# Nanobody variants against a Clostridium VOC family protein

Target, a VOC family protein from Clostridium: MENMKKPTFSLSHVGINSENIEKAKNTATLLANLFDFEQNETEISIFVEKCVEVMKHKGFGTYGHIGFYTENVGDSMKYLKEKGIKFDFESAKYNDNNELILIYMEEEISGFAIHLTSKK

Starting nanobody, numbered sequentially along the chain: QVQLVESGGGLVQAGGSLRLSCAASGSTSRIYSMGWYRQAPGKQRDFLAVIFRDGEADYADSVKGRFTISRDNAKNTAYLQMNSLKVEDTAVYYCAADLRGGSHYDYWGQGTQVTVSS

A model of the two together, with the target as the first chain:
């Protein structure tokens, strides 16, 4: 499938805001213990089974964030812009080849910040 | 969009103290967190400490109790107070900043050398 104008999207992960580091660690540990999931702690967050990101503090979004995987973030952003979606270019992340790999929508949806990512 | 400049490194005797500074400029209102790392020659880069906008901090076990990270939001500057320095603390110290809750820091400083002599 090459040169498609309609990109595909799938759920990458869900981000959960935490009030502080202690609560974030407790949330991540609870989820990991309940479901026998692996934890992967970074400096600013704790990933649980790769699909839940527990933020060590409040990140974007009133309740948290939702990341959608798409193979080409730039193309998918253009597609969504044609539907009237605005993006927050201050949030943009690029890989070593200067390709766009993550960007947030400007506005929340139902209290969640929404981003596109090409990282599965 | 964000530039980071470290300062405060130098030569110090074991048991001594140093305070590092990391001044941020540019689009600093969006900084989610600032952190300190270090790298000795031939070693992997080690995480030391992270501080969030409200001043809450987390530390690597290796420096907990000896190092303190702080920030001055009005000056967009993060600090690392290093006490009870040991020869093994000798490294280049790097400041980093993240604008959004990802697993990778977006911006890095050029580093400042800390050398601890016995």
């Amino acid at each position: 499938m090459e040169n498609m104008k309609k990109p595909t999207f799938s759920l990458s992960h869900v981000g959960i805001n935490s009030e502080n580091i202690e609560k974030a660690k407790n949330t991540a540990t609870l989820l990991a213990n309940l479901f026998d999931f692996e934890q992967n702690e970074t400096e600013i967050s704790i990933f649980v089974e790769k699909c839940v990101e527990v933020m060590k503090h409040k990140g974007f979004g009133t309740y948290g964030h939702i990341g959608f995987y798409t193979e080409n973030v730039g193309d998918s952003m253009k597609y969504l812009k044609e539907k009237g979606i605005k993006f927050d270019f201050e949030s943009a992340k690029y890989n070593d080849n200067n390709e766009l790999i993550l960007i947030y929508m400007e506005e929340e949806i139902s209290g969640f910040a929404i981003h596109l990512t090409s990282k599965k | 969009q964000v530039q980071l400049v470290e300062s405060g490194g130098g030569l110090v005797q074991a048991g001594g103290s140093l305070r590092l500074s990391c001044a941020a400029s540019g689009s600093t209102s969006r900084i989610y967190s600032m952190g300190w790392y270090r790298q000795a020659p031939g070693k992997q880069r080690d995480f030391l400490a992270v501080i969030f906008r409200d001043g809450e901090a987390d530390y690597a076990d290796s420096v907990k109790g000896r190092f303190t990270i702080s920030r001055d939001n009005a000056k967009n500057t993060a600090y690392l107070q290093m006490n009870s320095l040991k020869v093994e603390d000798t490294a280049v110290y790097y400041c980093a900043a993240d604008l959004r809750g990802g697993s990778h820091y977006d911006y890095w400083g050029q580093g400042t050398q800390v050398t601890v002599s016995s």

All structures and binding outcomes here are computed predictions, not measurements.

## CDR3 and its neighbors

Carrying serine 103 to leucine in CDR3, the binder is predicted to be stronger than the starting design. The serine rests against the target's Thr42, whereas the leucine reaches its Leu102, a plausible hydrophobic match. The binder's Tyr32 also gains hydrogen bonds to the target backbone. This variant becomes the reference, the design on which further replacements are made.

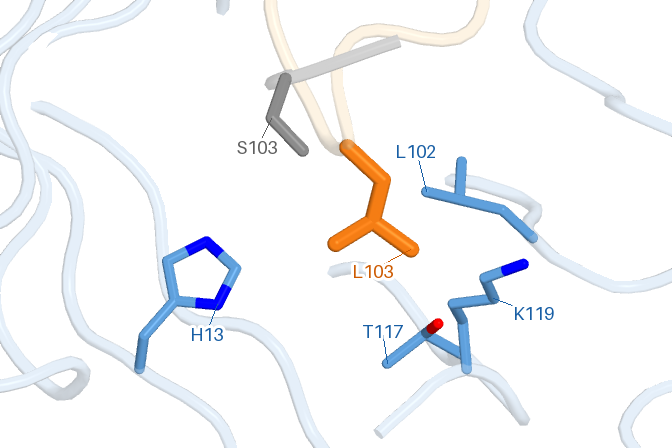
Serine 103 to leucine near target Leu102 and Lys119, with the old binder laid onto the new pose, the old side chain gray, the new orange and target residues blue. These views use one predicted model apiece and draw its polar contacts as dashes; only those that persist from model to model count as bonds in the text.

If serine 27 to threonine, arginine 100 to leucine and tyrosine 105 to histidine go ahead, the reference is expected to remain the better binder. Leu100 adds contact with the target's Gly59, but His105 trades the target's Lys93, Ile101 and Lys119 for Glu43. The binder's Tyr32 also loses its newly gained hydrogen bonds.

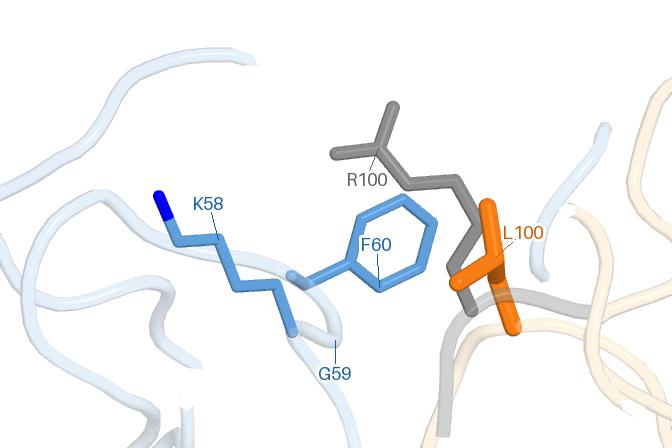
Arginine 100 to leucine beside target Lys58, Gly59 and Phe60.

With leucine 99 to isoleucine, computed affinity roughly matches the reference, which is kept. A glancing contact with the target's Glu90 gives way to packing against Ser91, apparently an even exchange between similar side chains.

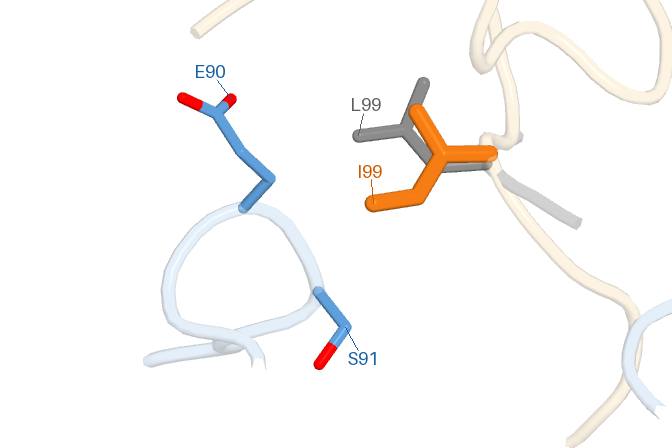
Leucine 99 to isoleucine near target Glu90 and Ser91.

With glutamate 56 to aspartate, arginine 100 to glycine and glycine 102 to serine, the modelled association improves. Asp56 in CDR2 keeps the hydrogen bonds to the target's His57 and Ile21 backbone, while Gly100 gives up packing on its Phe60. Where glycine made only faint contact, Ser102 hydrogen-bonds to the target's His13, Glu53, His65 and His115. A small hydroxyl plausibly suits this polar cluster, though its contribution is not isolated. This becomes the reference.

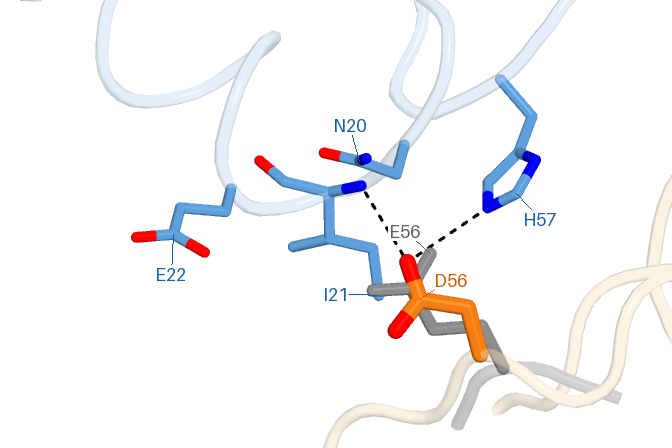
Glutamate 56 to aspartate beside target Asn20, Ile21 and His57.

## CDR1 and CDR2 around the target's His57

Tyrosine 32 to phenylalanine, aspartate 56 to glycine and aspartate 58 to lysine are predicted to strongly disfavor binding. No reliable pose emerges. The replacements remove the binder's Tyr32 hydroxyl and Asp56 carboxylate, and put a positive charge where its Asp58 pairs with the target's Lys25 and Lys56. Any of these could contribute.

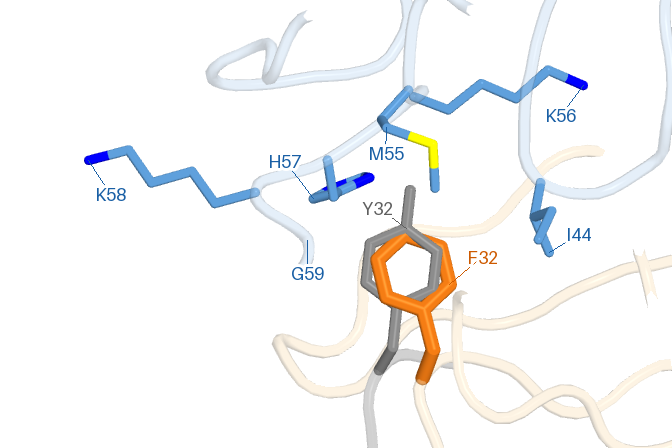
Tyrosine 32 to phenylalanine near target Ile44 and Met55 through Gly59.

For tyrosine 32 to lysine, phenylalanine 52 to tryptophan, aspartate 58 to glutamate and leucine 103 to serine, predicted binding moves downward. Trp52 and Glu58 retain their predecessors' partners. Lys32, however, only grazes the target loop that tyrosine held, and Ser103 leaves the target's Ile101 and Leu102 for Thr42 and Phe47.

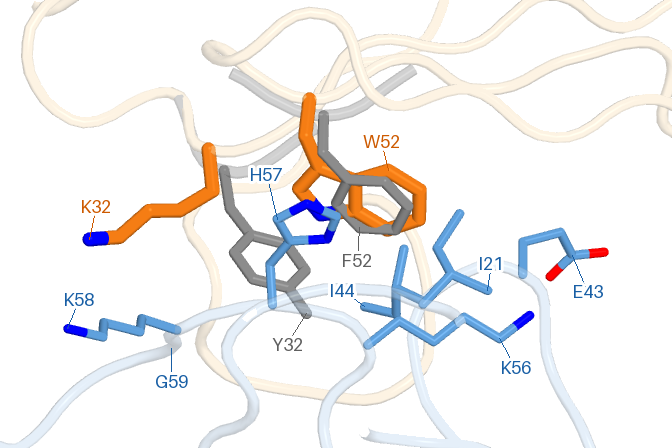
Phenylalanine 52 to tryptophan and tyrosine 32 to lysine near target Ile21, Ile44 and Lys56 through Gly59.

Carrying aspartate 56 to threonine, leucine 99 to lysine and tyrosine 105 to arginine, the binder is predicted to be far weaker than the reference. Thr56 loses the hydrogen bonds to the target's Ile21 and His57. The new basic CDR3 side chains make little contact, giving up packing on the target's Phe60 and Glu43.

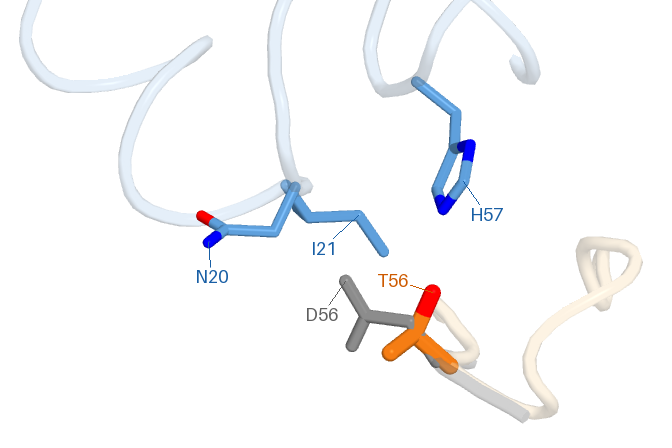
Aspartate 56 to threonine beside target Asn20, Ile21 and His57.

If phenylalanine 52 to tryptophan goes ahead alone, the reference is expected to bind better. Both rings lie against the target's Ile21, Ile44, Lys56 and His57, so the added bulk finds no new partner. The binder's Asp58 loses its salt bridge to the target's Lys25, which may account for the decline.

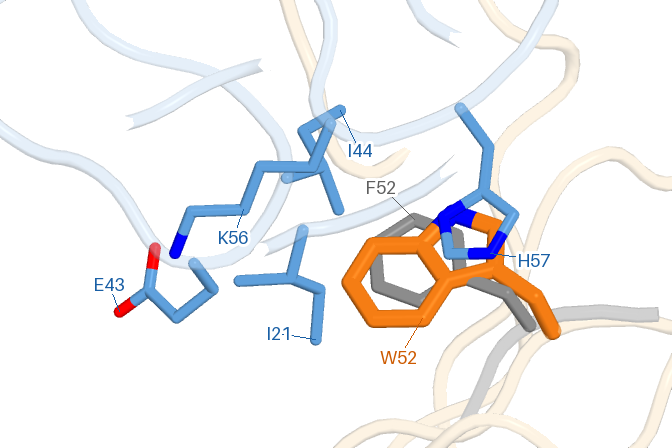
Phenylalanine 52 to tryptophan among target Ile21, Ile44, Lys56 and His57.

With phenylalanine 52 to tryptophan, aspartate 56 to leucine and aspartate 106 to tryptophan, computed affinity falls far below the reference. Leu56 has no side-chain group for hydrogen bonding, and Trp106 forfeits the salt bridge to the target's Lys93. Bridges to the target's Glu90 and Lys25 also vanish, and new packing seems poor compensation.

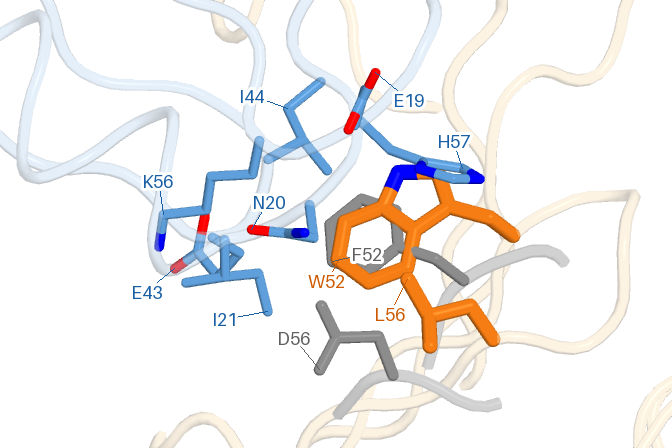
Phenylalanine 52 to tryptophan and aspartate 56 to leucine near target Ile21, Lys56 and His57.

With serine 33 to histidine in CDR1, the modelled association deteriorates. The larger ring packs against the target's Ile44, which serine only brushes. Yet the binder's Tyr32 loses hydrogen bonds and its Leu99 leaves the target's Phe60, suggesting that the added bulk disturbs existing contacts.

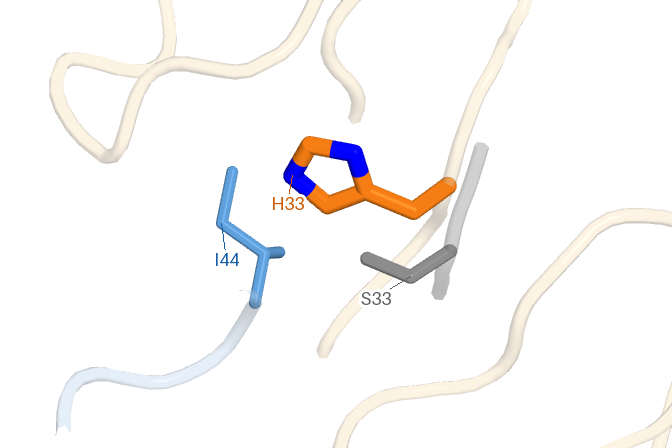
Serine 33 to histidine beside target Ile44.

## The target's Glu90, Lys93 and adjoining surface

Arginine 30 to serine, leucine 99 to threonine, serine 102 to glutamine and tyrosine 107 to histidine are predicted to disfavor binding heavily. The complex cannot be placed with confidence. Ser30 cannot reproduce arginine's salt bridges to the target's Asp88 and Glu90, and Gln102 may be too long for the histidine cluster.

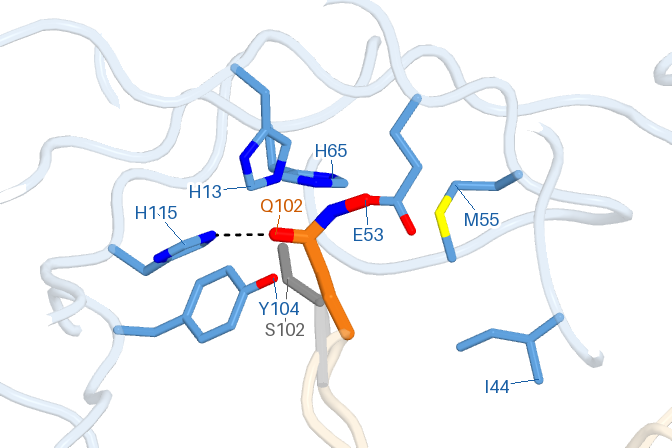
Serine 102 to glutamine near target His13, Glu53, His65 and His115.

For histidine 104 to glutamine in CDR3, predicted binding is essentially level, and the reference stays. Both residues hydrogen-bond to the target's Lys93 through their own backbone, which probably explains why the side chain matters little.

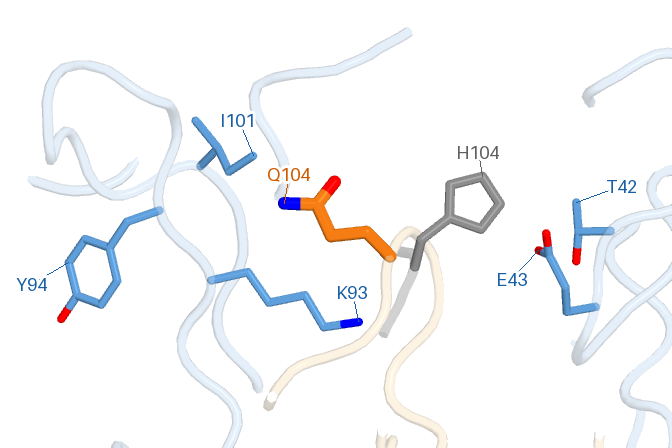
Histidine 104 to glutamine near target Lys93, Tyr94 and Ile101.

Carrying tyrosine 32 to asparagine, phenylalanine 52 to tryptophan, aspartate 58 to glutamate and aspartate 106 to serine, the binder is predicted to be stronger than the reference. Asn32 exchanges tyrosine's broad contact for a hydrogen bond to the target's Lys58 backbone. Glu58 keeps the salt bridges and adds packing on the target's Ile21, Ser106 loses the bridge to its Lys93, and the binder's Gly100 gains a backbone-to-backbone hydrogen bond with its Phe60. These mixed changes do not clearly explain the gain, and since Trp52 fares worse alone, context seems to matter. This becomes the reference.

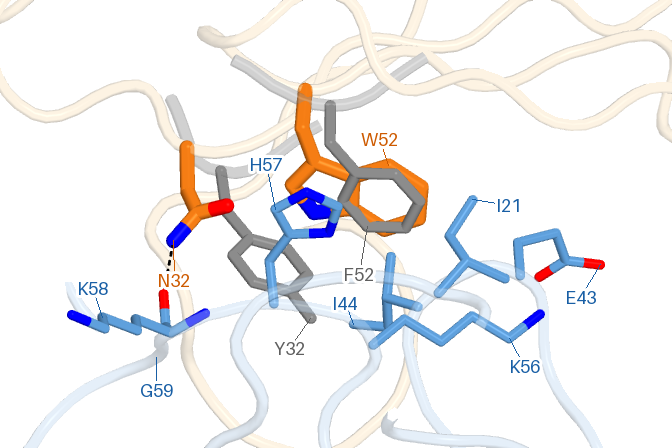
Tyrosine 32 to asparagine and phenylalanine 52 to tryptophan near target Ile21, Ile44, His57 and Lys58.

If arginine 30 to lysine, leucine 99 to isoleucine and tyrosine 105 to arginine go ahead, the reference is expected to bind far better. Lys30 keeps the bridge to the target's Glu90 but misses Asp88, perhaps for lack of arginine's broad charged head. Ile99 loosens against the target's Phe60, and Arg105 leaves its Ile44 without finding a steady partner.

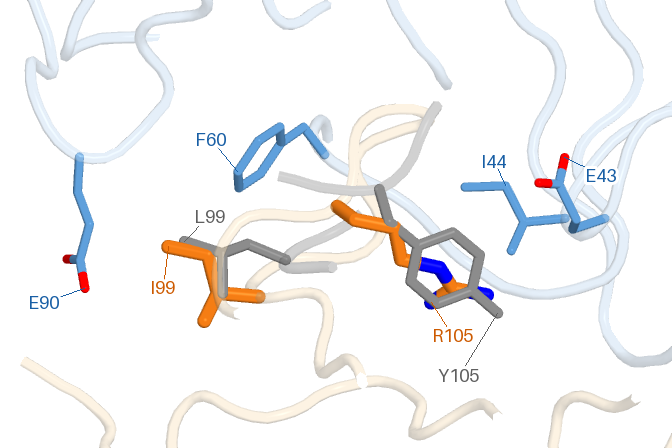
Tyrosine 105 to arginine and leucine 99 to isoleucine near target Ile44, Phe60 and Glu90.

With valine 50 to leucine, aspartate 56 to serine, glycine 101 to arginine and leucine 103 to valine, computed affinity drops sharply. Arg101 makes new contacts but brings positive charge close to the target's Lys93. Ser56 loses the hold on the target's Ile21, and the shorter Val103 abandons its Ile101 and Leu102.

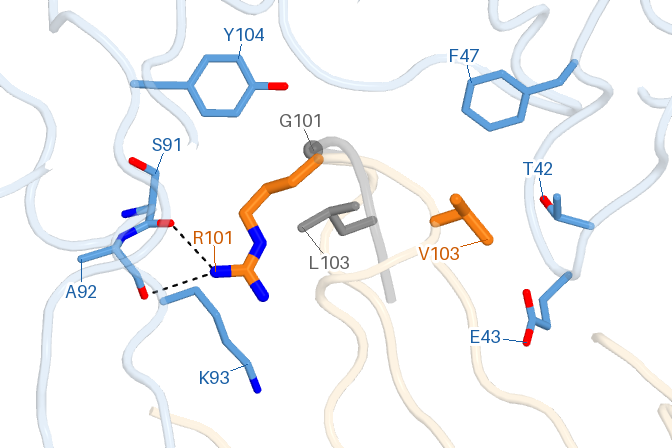
Glycine 101 to arginine and leucine 103 to valine near target Thr42, Phe47, Lys93 and Tyr104.

With aspartate 56 to arginine, serine 102 to histidine, tyrosine 105 to proline and serine 106 to glutamate, the modelled association deteriorates severely. There is no dependable pose to inspect. Charge reversal beside the target's His57, crowding of its histidine cluster and a proline constraining CDR3 are all possible causes.

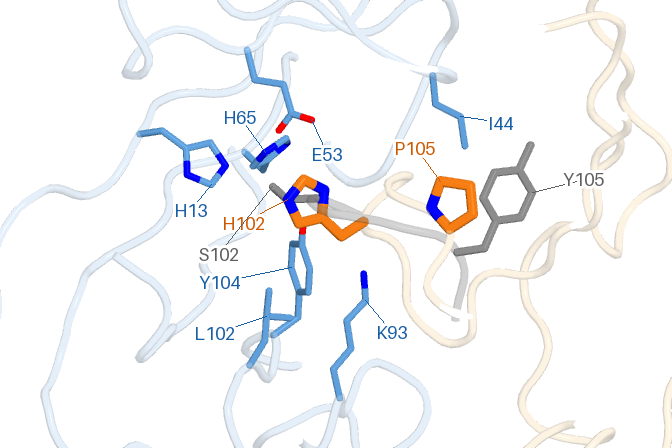
Serine 102 to histidine and tyrosine 105 to proline near target His13, Ile44, Glu53 and His65.

Arginine 30 to methionine, serine 33 to alanine, valine 50 to isoleucine and tyrosine 107 to tryptophan are predicted to weaken binding greatly. Uncharged Met30 packs against the target's Phe60 and Glu90 but forms no salt bridges. Trp107 loses tyrosine's hydrogen bond to the Glu90 backbone, and the binder's Leu99 and Tyr105 lose their packing.

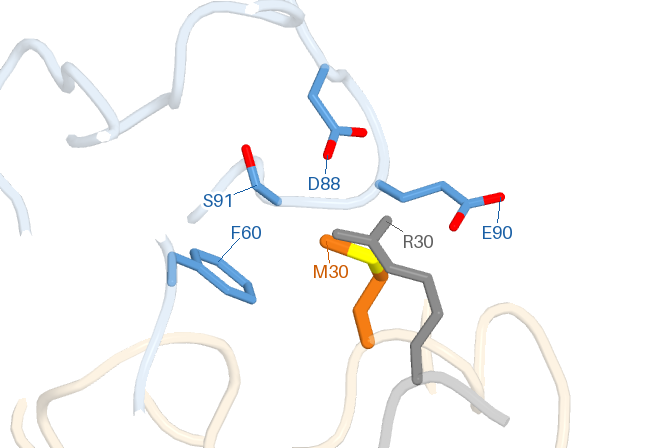
Arginine 30 to methionine near target Phe60, Asp88 and Glu90.

## The histidine cluster and the target's Phe60

For serine 102 to aspartate, predicted binding heads downward. Aspartate hydrogen-bonds to the target's His13, Tyr104 and His115, but sets a negative charge beside its Glu53, formerly a partner of the serine hydroxyl. Repulsion there probably outweighs the added contacts.

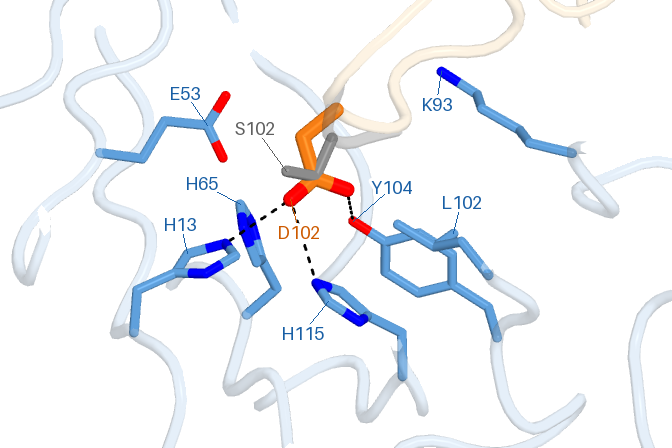
Serine 102 to aspartate among target His13, Glu53, Tyr104 and His115.

Carrying arginine 30 to asparagine, leucine 99 to isoleucine, glycine 100 to arginine and tyrosine 105 to phenylalanine, the binder is predicted to be far weaker than the reference. Its pose is too uncertain to interpret. Asn30 lacks the charge to pair with the target's Asp88 and Glu90, and Arg100 might disturb the backbone hydrogen bond to its Phe60.

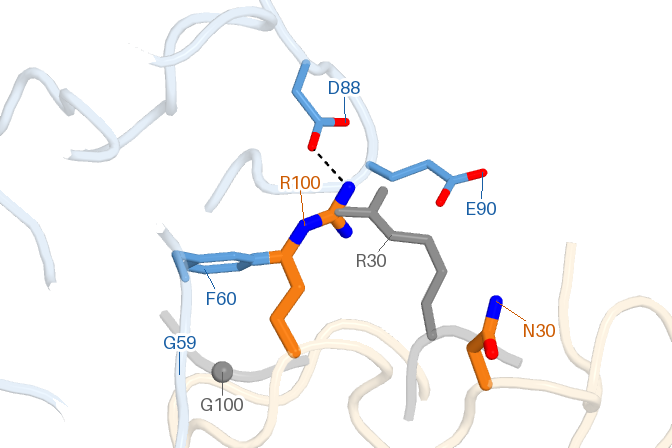
Glycine 100 to arginine and arginine 30 to asparagine near target Phe60, Asp88 and Glu90.

## What the target favors

The best design carries Asn32, Trp52, Asp56, Glu58, Gly100, Ser102, Leu103 and Ser106. It is predicted to bind far better than the starting nanobody, with a confidently modelled interface.

Its sequence: QVQLVESGGGLVQAGGSLRLSCAASGSTSRINSMGWYRQAPGKQRDFLAVIWRDGDAEYADSVKGRFTISRDNAKNTAYLQMNSLKVEDTAVYYCAADLGGSLHYSYWGQGTQVTVSS

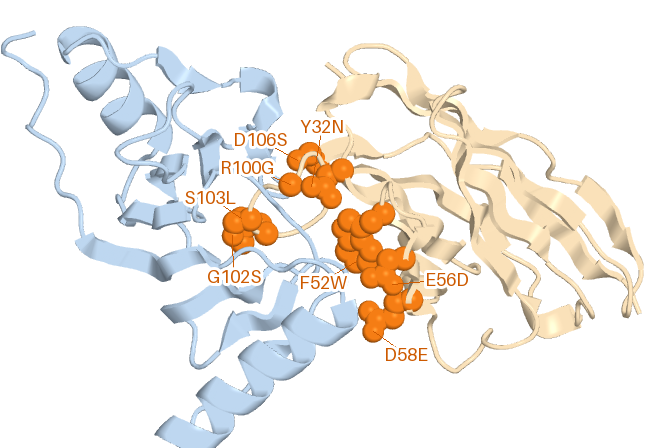
The final complex, with the target pale blue, the binder pale orange and side chains that differ from the start as orange spheres.

In CDR3, the predictions favor a small, neutral hydroxyl at 102 for the target's His13 and Glu53, and leucine at 103 for its Ile101 and Leu102. Single replacements support both choices. The binder's Leu99 and Gly100 meet the target's Phe60, while position 104 works through its backbone and accepts glutamine.

Elsewhere, they favor arginine at binder position 30 for the target's Asp88 and Glu90, and acidic residues at 56 and 58 for its His57, Lys25 and Lys56, though this evidence comes from combined replacements. Position 52 holds an aromatic ring against the target's Ile21 and Ile44, with tryptophan favored only in the combination that includes Asn32, Glu58 and Ser106.

The predictions argue against aspartate at binder position 102, histidine at 33 and, less certainly, positive charge at 56, 58, 101 or 105. Added contact tends not to pay when it costs existing hydrogen bonds or salt bridges.